# Fitting a minibinder to an OmpR/PhoB-type domain

The site on this OmpR/PhoB-type domain-containing protein from Phytohabitans posed a problem of mixed chemistry. A tryptophan and several leucines and alanines lay among arginine, aspartate and histidine side chains, so a binder had to cover nonpolar surface while accommodating polar and charged neighbours.

Target sequence: MLRWLDREVELTRLEHDFLHRLLDAPGQVLTYERLHLEVWGNQHLGRGSDIHSVVRRVRRKLAEVQAAATIHAVRGVGFRLTAA

The starting design was a helical minibinder of 72 residues that met the target through helices 2 and 4.

Starting sequence: SEEEEYERILEEIEEEELEDEDDKRFFMALFEAFMARAREKGMSRAEAMREFIDIYRRNGAFYALKMLLLGL

Here is the predicted structure of the unmutated complex.
């Protein structure tokens, strides 16, 4: 469950774990490789579960609840959470 | 009073410790969301302010954000 003030939306386990990892690394750009290792692990190869699809869905859900944060893509490197 | 003391501390963080206007806005958004959540839990205003200050001072803004977003 993702919640901000009076709004909420469901997160899948993968979406939750991805966002949780970004929140645990404030101000850091988490690389594609690090995210694959720490969030997906070597055992997650499901379709629609690729990093860009998950990022797109989490970014959308953050906007849906009007959270004070968004996900910034650092081209060629990875992603970080920023204040919105 | 306790509330007045905590308000002074919050004002010092916003006005003196944070320089960027975006950081100040983010800080206040976190506080307002935390207080709304605390009211749902039945916490007094003073107790909620104290807890927010403690969390912010010990862990930082993104930890507070994590608690609010993920219900921790």
């Amino acid at each position: 469950m993702l919640r901000w003030l009076d709004r909420e939306v469901e997160l899948t386990r993968l979406e939750h774990d991805f966002l949780h990892r970004l929140l645990d690394a404030p101000g850091q750009v988490l690389t594609y490789e690090r995210l694959h290792l720490e969030v997906w692990g070597n055992q997650h190869l499901g379709r629609g579960s690729d990093i860009h699809s998950v990022v797109r869905r989490v970014r959308r859900k953050l906007a849906e609840v009007q959270a004070a944060a968004t996900i910034h893509a650092v081209r060629g490197v990875g992603f970080r959470l920023t204040a919105a | 009073s306790e509330e007045e003391e905590y308000e002074r501390i919050l004002e010092e963080i916003e006005e003196e410790e944070l320089e960027d206007e975006d950081d100040k806005r983010f800080f206040m958004a976190l506080f307002e969301a935390f207080m709304a959540r605390a009211r749902e839990k039945g916490m007094s205003r003073a107790e909620a302010m104290r807890e927010f200050i403690d969390i912010y001072r010990r862990n930082g803004a993104f930890y507070a954000l994590k608690m609010l977003l993920l219900g921790l």

All complexes were modelled, and the binding outcomes drawn from them were predictions rather than measurements. Each trial began from the best design so far.

## Helix 4 and the surface around target Trp4 and Leu23

In trial 1, K66R led to a loss of predicted affinity. Binder Lys66 had lain against target His20 and Leu23 while forming a salt bridge with Asp24. Arginine kept the bridge and the Leu23 contact but left His20, and binder Leu65 picked up target Ala69. Keeping the charge was not enough, perhaps because the broad guanidinium group fitted less well than lysine's small amine.

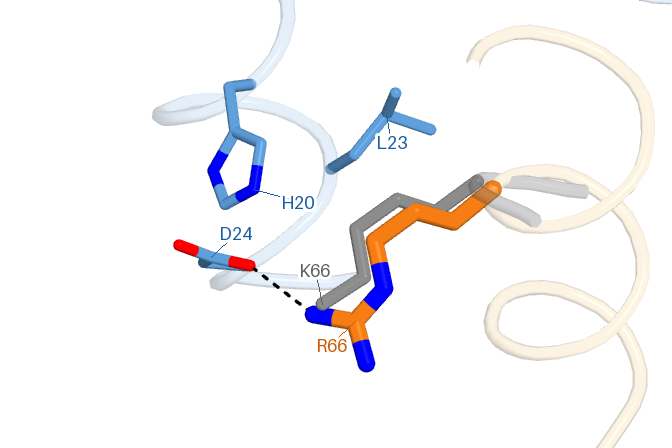
K66R beside target His20, Leu23 and Asp24, with the old side chain gray, the new one orange and the target's residues blue. Only one of the repeated predictions is pictured each time, with dashes for its possible hydrogen bonds; the text follows the consensus of the predictions, so the two can differ.

Carrying L69M in trial 2, the binder formed a weaker modelled interaction than the starting design. Binder Leu69 nestled against target Leu2, Trp4 and Leu23, with a backbone hydrogen bond to Arg3. Methionine retained all of this and also reached target Leu19 and Leu62. The contacts did not explain the loss, although ordering a more flexible side chain may have carried a cost.

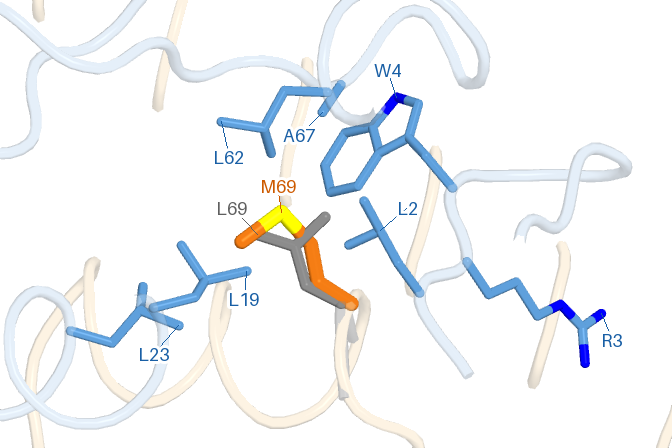
L69M among target Leu2, Arg3, Trp4, Leu19, Leu23 and Leu62.

With L68D in trial 3, binding was expected to decrease sharply. Binder Leu68 had rested on target Trp4, and with aspartate there the binder could not be placed reliably. A short, charged side chain probably covered the indole ring poorly and was costly to strip of water.

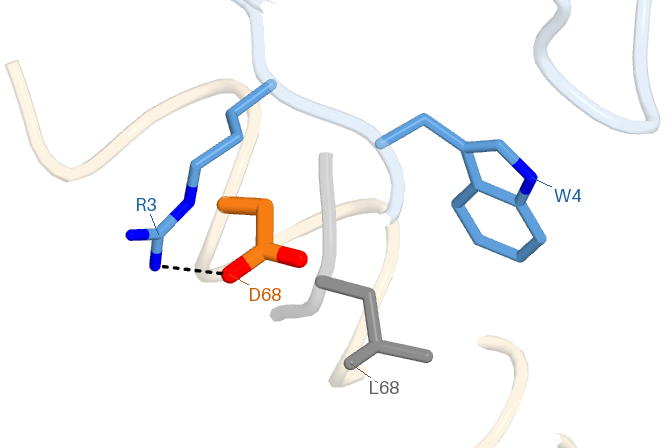
L68D near target Arg3 and Trp4.

Engineering A29G+L70F into the binder in trial 4 made it a much looser predicted partner. Binder Ala29, on helix 2, had grazed target Trp4 and Ala68, whereas glycine grazed only Trp4. Binder Phe70 kept leucine's contacts with target His16, His20 and Leu23 and added Leu2, Leu11 and Leu19, but its neighbour Leu69 lost hold of target Leu23. The ring may have crowded that neighbour, or glycine may have destabilized its helix.

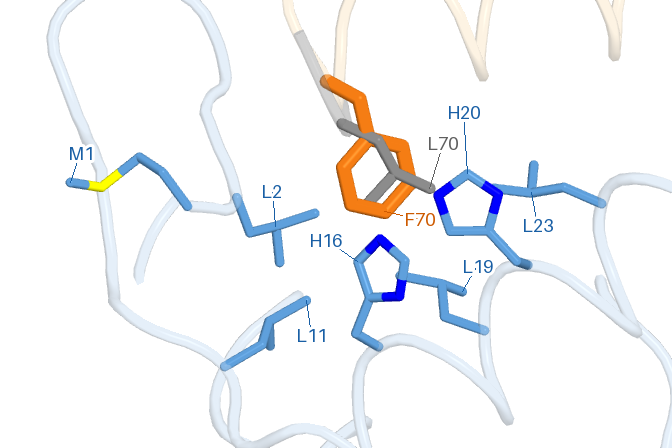
L70F among target Leu2, Leu11, His16, Leu19, His20 and Leu23.

Trial 5, L68E, fell far short of the starting design in predicted binding. As with aspartate, no dependable arrangement of the complex emerged. The extra methylene offered no rescue, which suggested that a carboxylate was a poor replacement for the leucine covering target Trp4, whatever its reach.

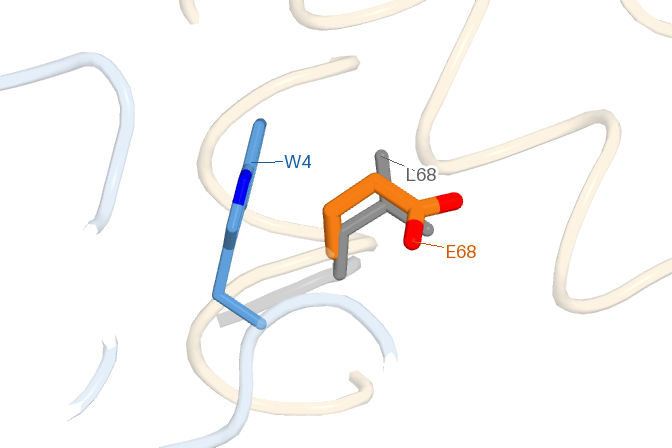
L68E next to target Trp4.

As a result of K66L in trial 6, much predicted affinity was lost, and the binder's position became uncertain. Leucine could mimic the hydrocarbon stem that binder Lys66 laid against target His20 and Leu23, but could not pair with Asp24. The missing salt bridge was a plausible cause.

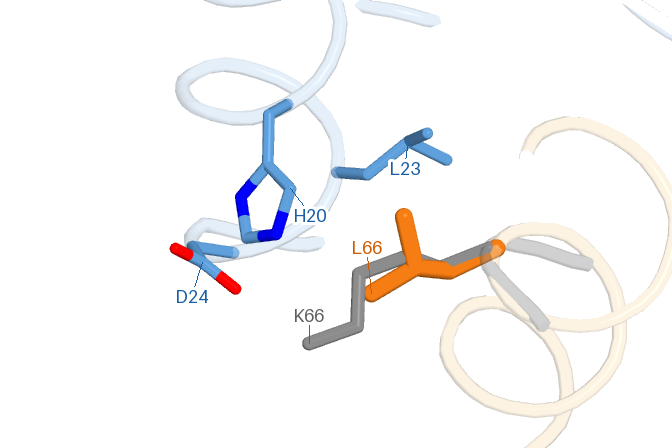
K66L beside target His20, Leu23 and Asp24.

## Helix 2 and the target's N-terminal segment

Carrying A36E in trial 7, the binder formed a modelled interaction about as strong as that of the starting design, which was retained. Both alanine and glutamate at this helix 2 position only brushed Leu5 in a target loop. The new charge presumably stayed in water, where it changed little.

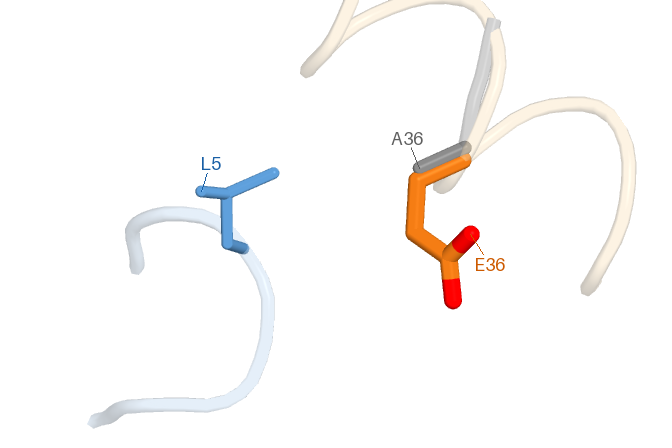
A36E near target Leu5.

With A29E+L68R in trial 8, binding was expected to drop steeply. Binder Ala29 had skimmed target Trp4 and Leu68 had pressed against it, so both substitutions brought charge near the same ring. No trustworthy complex resulted. Loss of nonpolar cover was a reasonable inference, though neither substitution could be blamed alone.

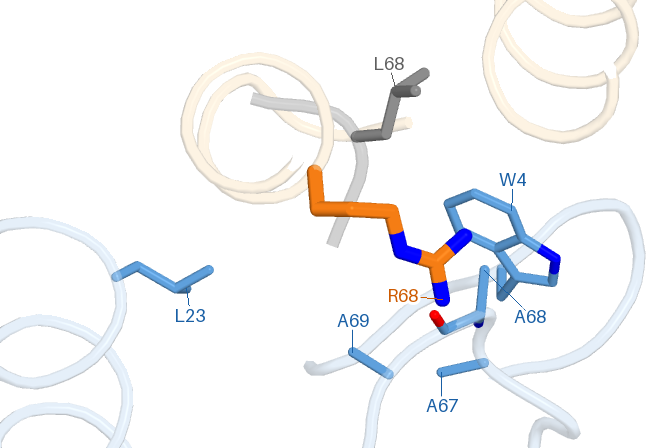
L68R, with the variant laid onto the earlier design's pose, near target Trp4, Leu23, Ala67, Ala68 and Ala69.

Introducing A29V+E40Q in trial 9 gave the target a looser predicted partner. Binder Val29 made fuller contact with target Trp4 than alanine had, but Gln40 gave up glutamate's salt bridge with target Arg3, and binder Phe26 slipped off target Ala68. Either loss might have outweighed the added packing.

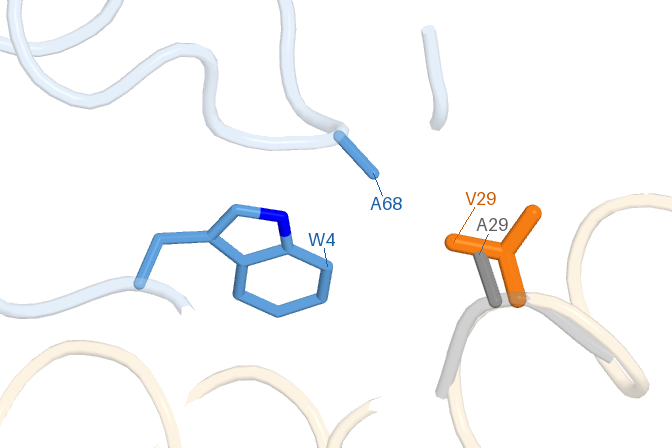
A29V beside target Trp4 and Ala68.

Trial 10, A36Y, outperformed the starting design in predicted binding. Where binder Ala36 had scarcely reached target Leu5, tyrosine lay against both Leu5 and Asp6. Binder Leu65 also gained target Ala69. An aromatic ring with a polar tip seemed suited to this mixed loop, offering a broad face that alanine and glutamate lacked. A36Y was carried forward.

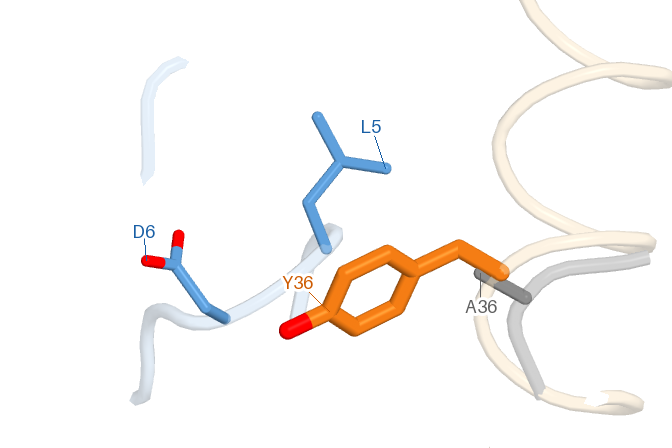
A36Y beside target Leu5 and Asp6.

## The strand at target Arg3 and the flanking alanines

In trial 11, adding L69F cost a great deal of predicted affinity relative to the A36Y design. There, binder Leu69 contacted target Leu2, Trp4, Leu23 and Leu62. Phenylalanine kept these and the backbone bond to Arg3, and extended to target Ala67 and Ala69. Binder Leu30 and Ala33 gained target Trp4 and Leu5, respectively, while Leu65 lost target Ala69. The ring probably fitted only by disturbing the packing around it.

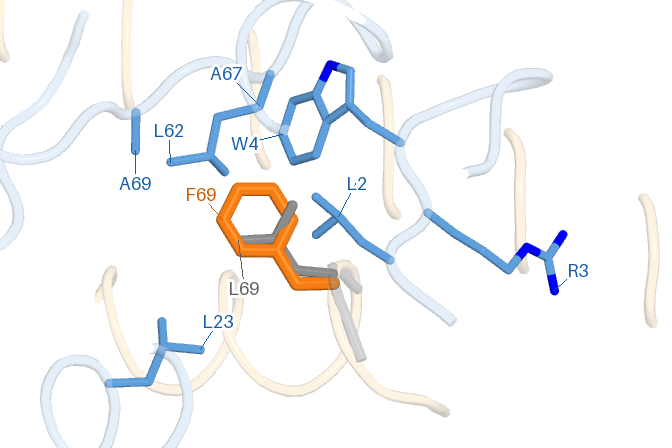
L69F among target Leu2, Trp4, Leu23, Leu62, Ala67 and Ala69.

Carrying R37V+L69W in trial 12, the binder formed a far weaker modelled interaction than the best design so far. Binder Trp69 kept leucine's contacts and spread to target Leu19, Ala67 and Ala69. Again binder Leu30 gained target Trp4 and Leu65 lost target Ala69. On helix 2, Val37 abandoned arginine's contact with target Arg3, and the Glu40 salt bridge disappeared. The resemblance to L69F suggested excess bulk, though R37V may have contributed.

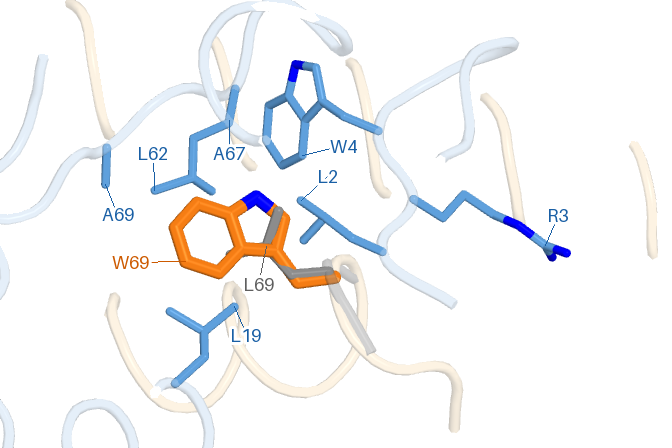
L69W among target Leu2, Trp4, Leu19, Leu62, Ala67 and Ala69.

With F26Y+E40Q in trial 13, binding was expected to decrease greatly, and the modelled complex was too uncertain to interpret. Binder Phe26 had covered target Ala68 and Ala83, whose methyl groups offered a hydroxyl no partner, while Gln40 removed the charge that paired with target Arg3. Both variants containing E40Q had fared worse, but neither isolated it.

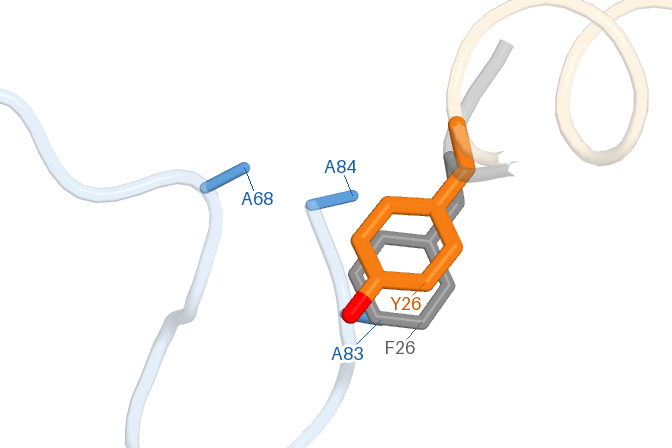
F26Y near target Ala68, Ala83 and Ala84.

Engineering F31K+R37Q into the binder in trial 14 left it an essentially unchanged predicted partner, and the pair was not kept. Binder position 31 made no lasting target contact with either side chain. Binder Arg37 had leaned on target Arg3, placing like charges together, whereas glutamine barely met it. Relief of that repulsion may have been offset by the accompanying loss of the Glu40 salt bridge, or by an effect of Lys31 on the binder's fold.

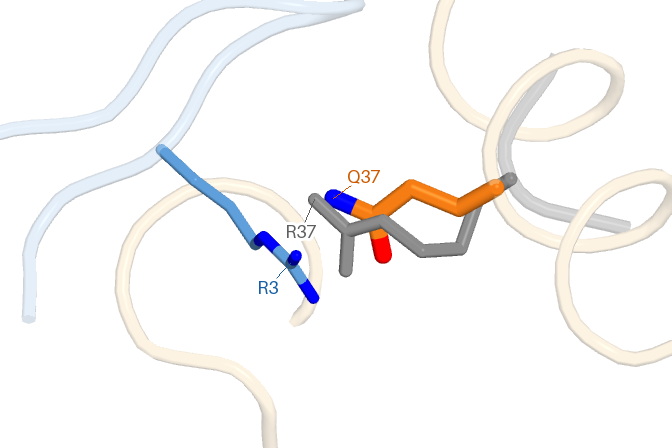
R37Q next to target Arg3.

Trial 15, R37Q+L68I, surpassed the best design so far in predicted binding. Binder Gln37 again only grazed target Arg3, and the Glu40 bridge was again lost. Binder Ile68 stayed on target Trp4 as leucine had, and Leu30 joined it there. Comparison with trial 14 hinted that isoleucine's branching improved the fit, but F31K confounded that comparison, so the credit belonged to the pair. Both substitutions were carried forward with A36Y.

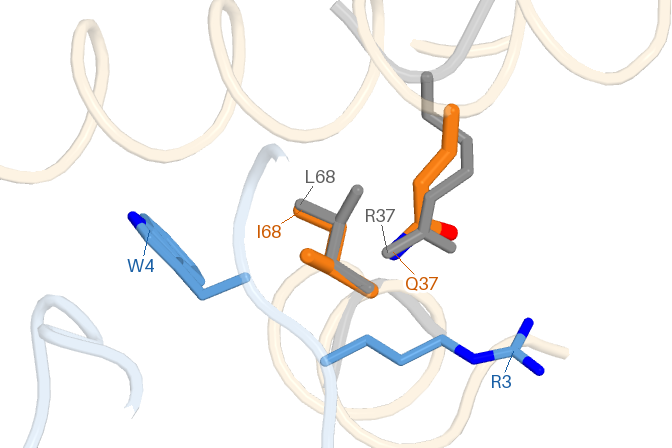
R37Q+L68I beside target Arg3 and Trp4.

## Helix 4 against target His20, Leu23 and Asp24

As a result of L65M+K66Q in trial 16, predicted affinity fell far below that of the best design so far. Binder Met65 retained leucine's contacts with target Trp4, Leu23 and Ala69 and added Ala68. Binder Gln66 stayed on target Leu23 and both touched and hydrogen-bonded to His20, while Leu70 gained target His16. The salt bridge to target Asp24, however, was gone. This echoed K66L, although methionine's share remained unknown.

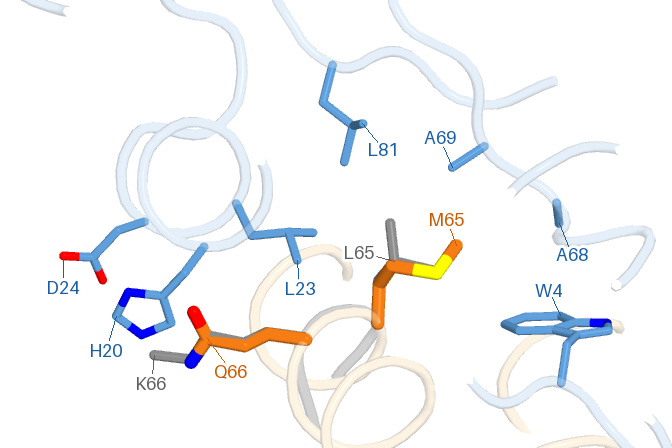
L65M+K66Q among target Trp4, His20, Leu23, Asp24, Ala68 and Ala69.

Carrying L65D+L70R in trial 17, the binder formed a much weaker computed interaction and found no convincing position on the target. Binder Leu65 had covered target Trp4, Leu23 and Ala69, and Leu70 had covered target His20 and Leu23. Charging both positions probably disrupted the nonpolar face of helix 4.

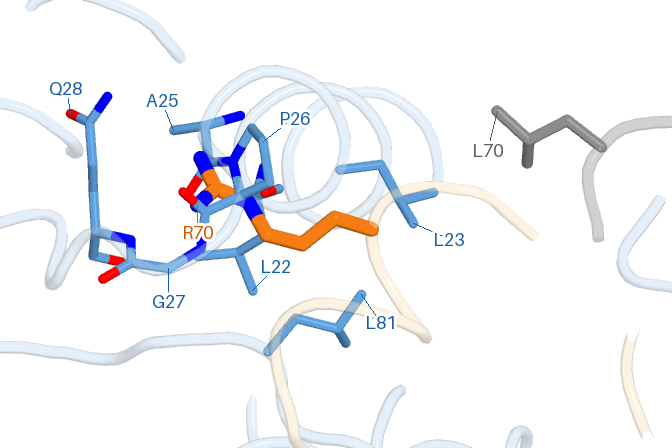
L70R, with the variant laid onto the earlier design's pose, near target Leu22, Leu23, Pro26 and Leu81.

## The whole interface

The best design overall carried A36Y+R37Q+L68I. Its predicted binding was far better than that of the starting design, and its interface was modelled with confidence.

Final sequence: SEEEEYERILEEIEEEELEDEDDKRFFMALFEAFMYQAREKGMSRAEAMREFIDIYRRNGAFYALKMILLGL

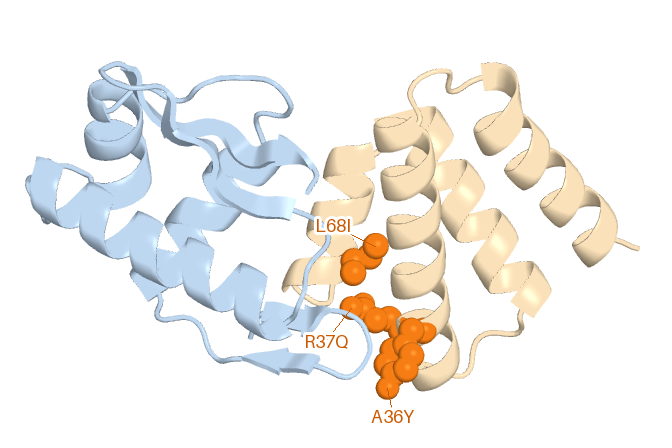
The final complex, with the target pale blue, the binder pale orange and the side chains of A36Y+R37Q+L68I as orange spheres.

The predictions favored nonpolar cover for target Trp4, supplied by binder Leu30, Ala33, Leu65, Ile68 and Leu69, with Leu65, Leu69 and Leu70 also covering target Leu23. Binder position 69, whose backbone bonded to target Arg3, did best as leucine. Around this centre, binder Phe26 met target Ala68 and Ala83, and Phe62, which was never varied, met target Pro26, Leu81 and Thr82.

At the margins, the models favored lysine at binder position 66 to pair with target Asp24, and tyrosine at 36 to cover target Leu5 and Asp6. Neutral Gln37 near target Arg3 did well together with Ile68, even without the Glu40 salt bridge. The predictions argued against charge in place of the side chains covering target Trp4, against replacing binder Lys66, and against longer or aromatic side chains at 69, which touched more of the target yet lowered predicted affinity.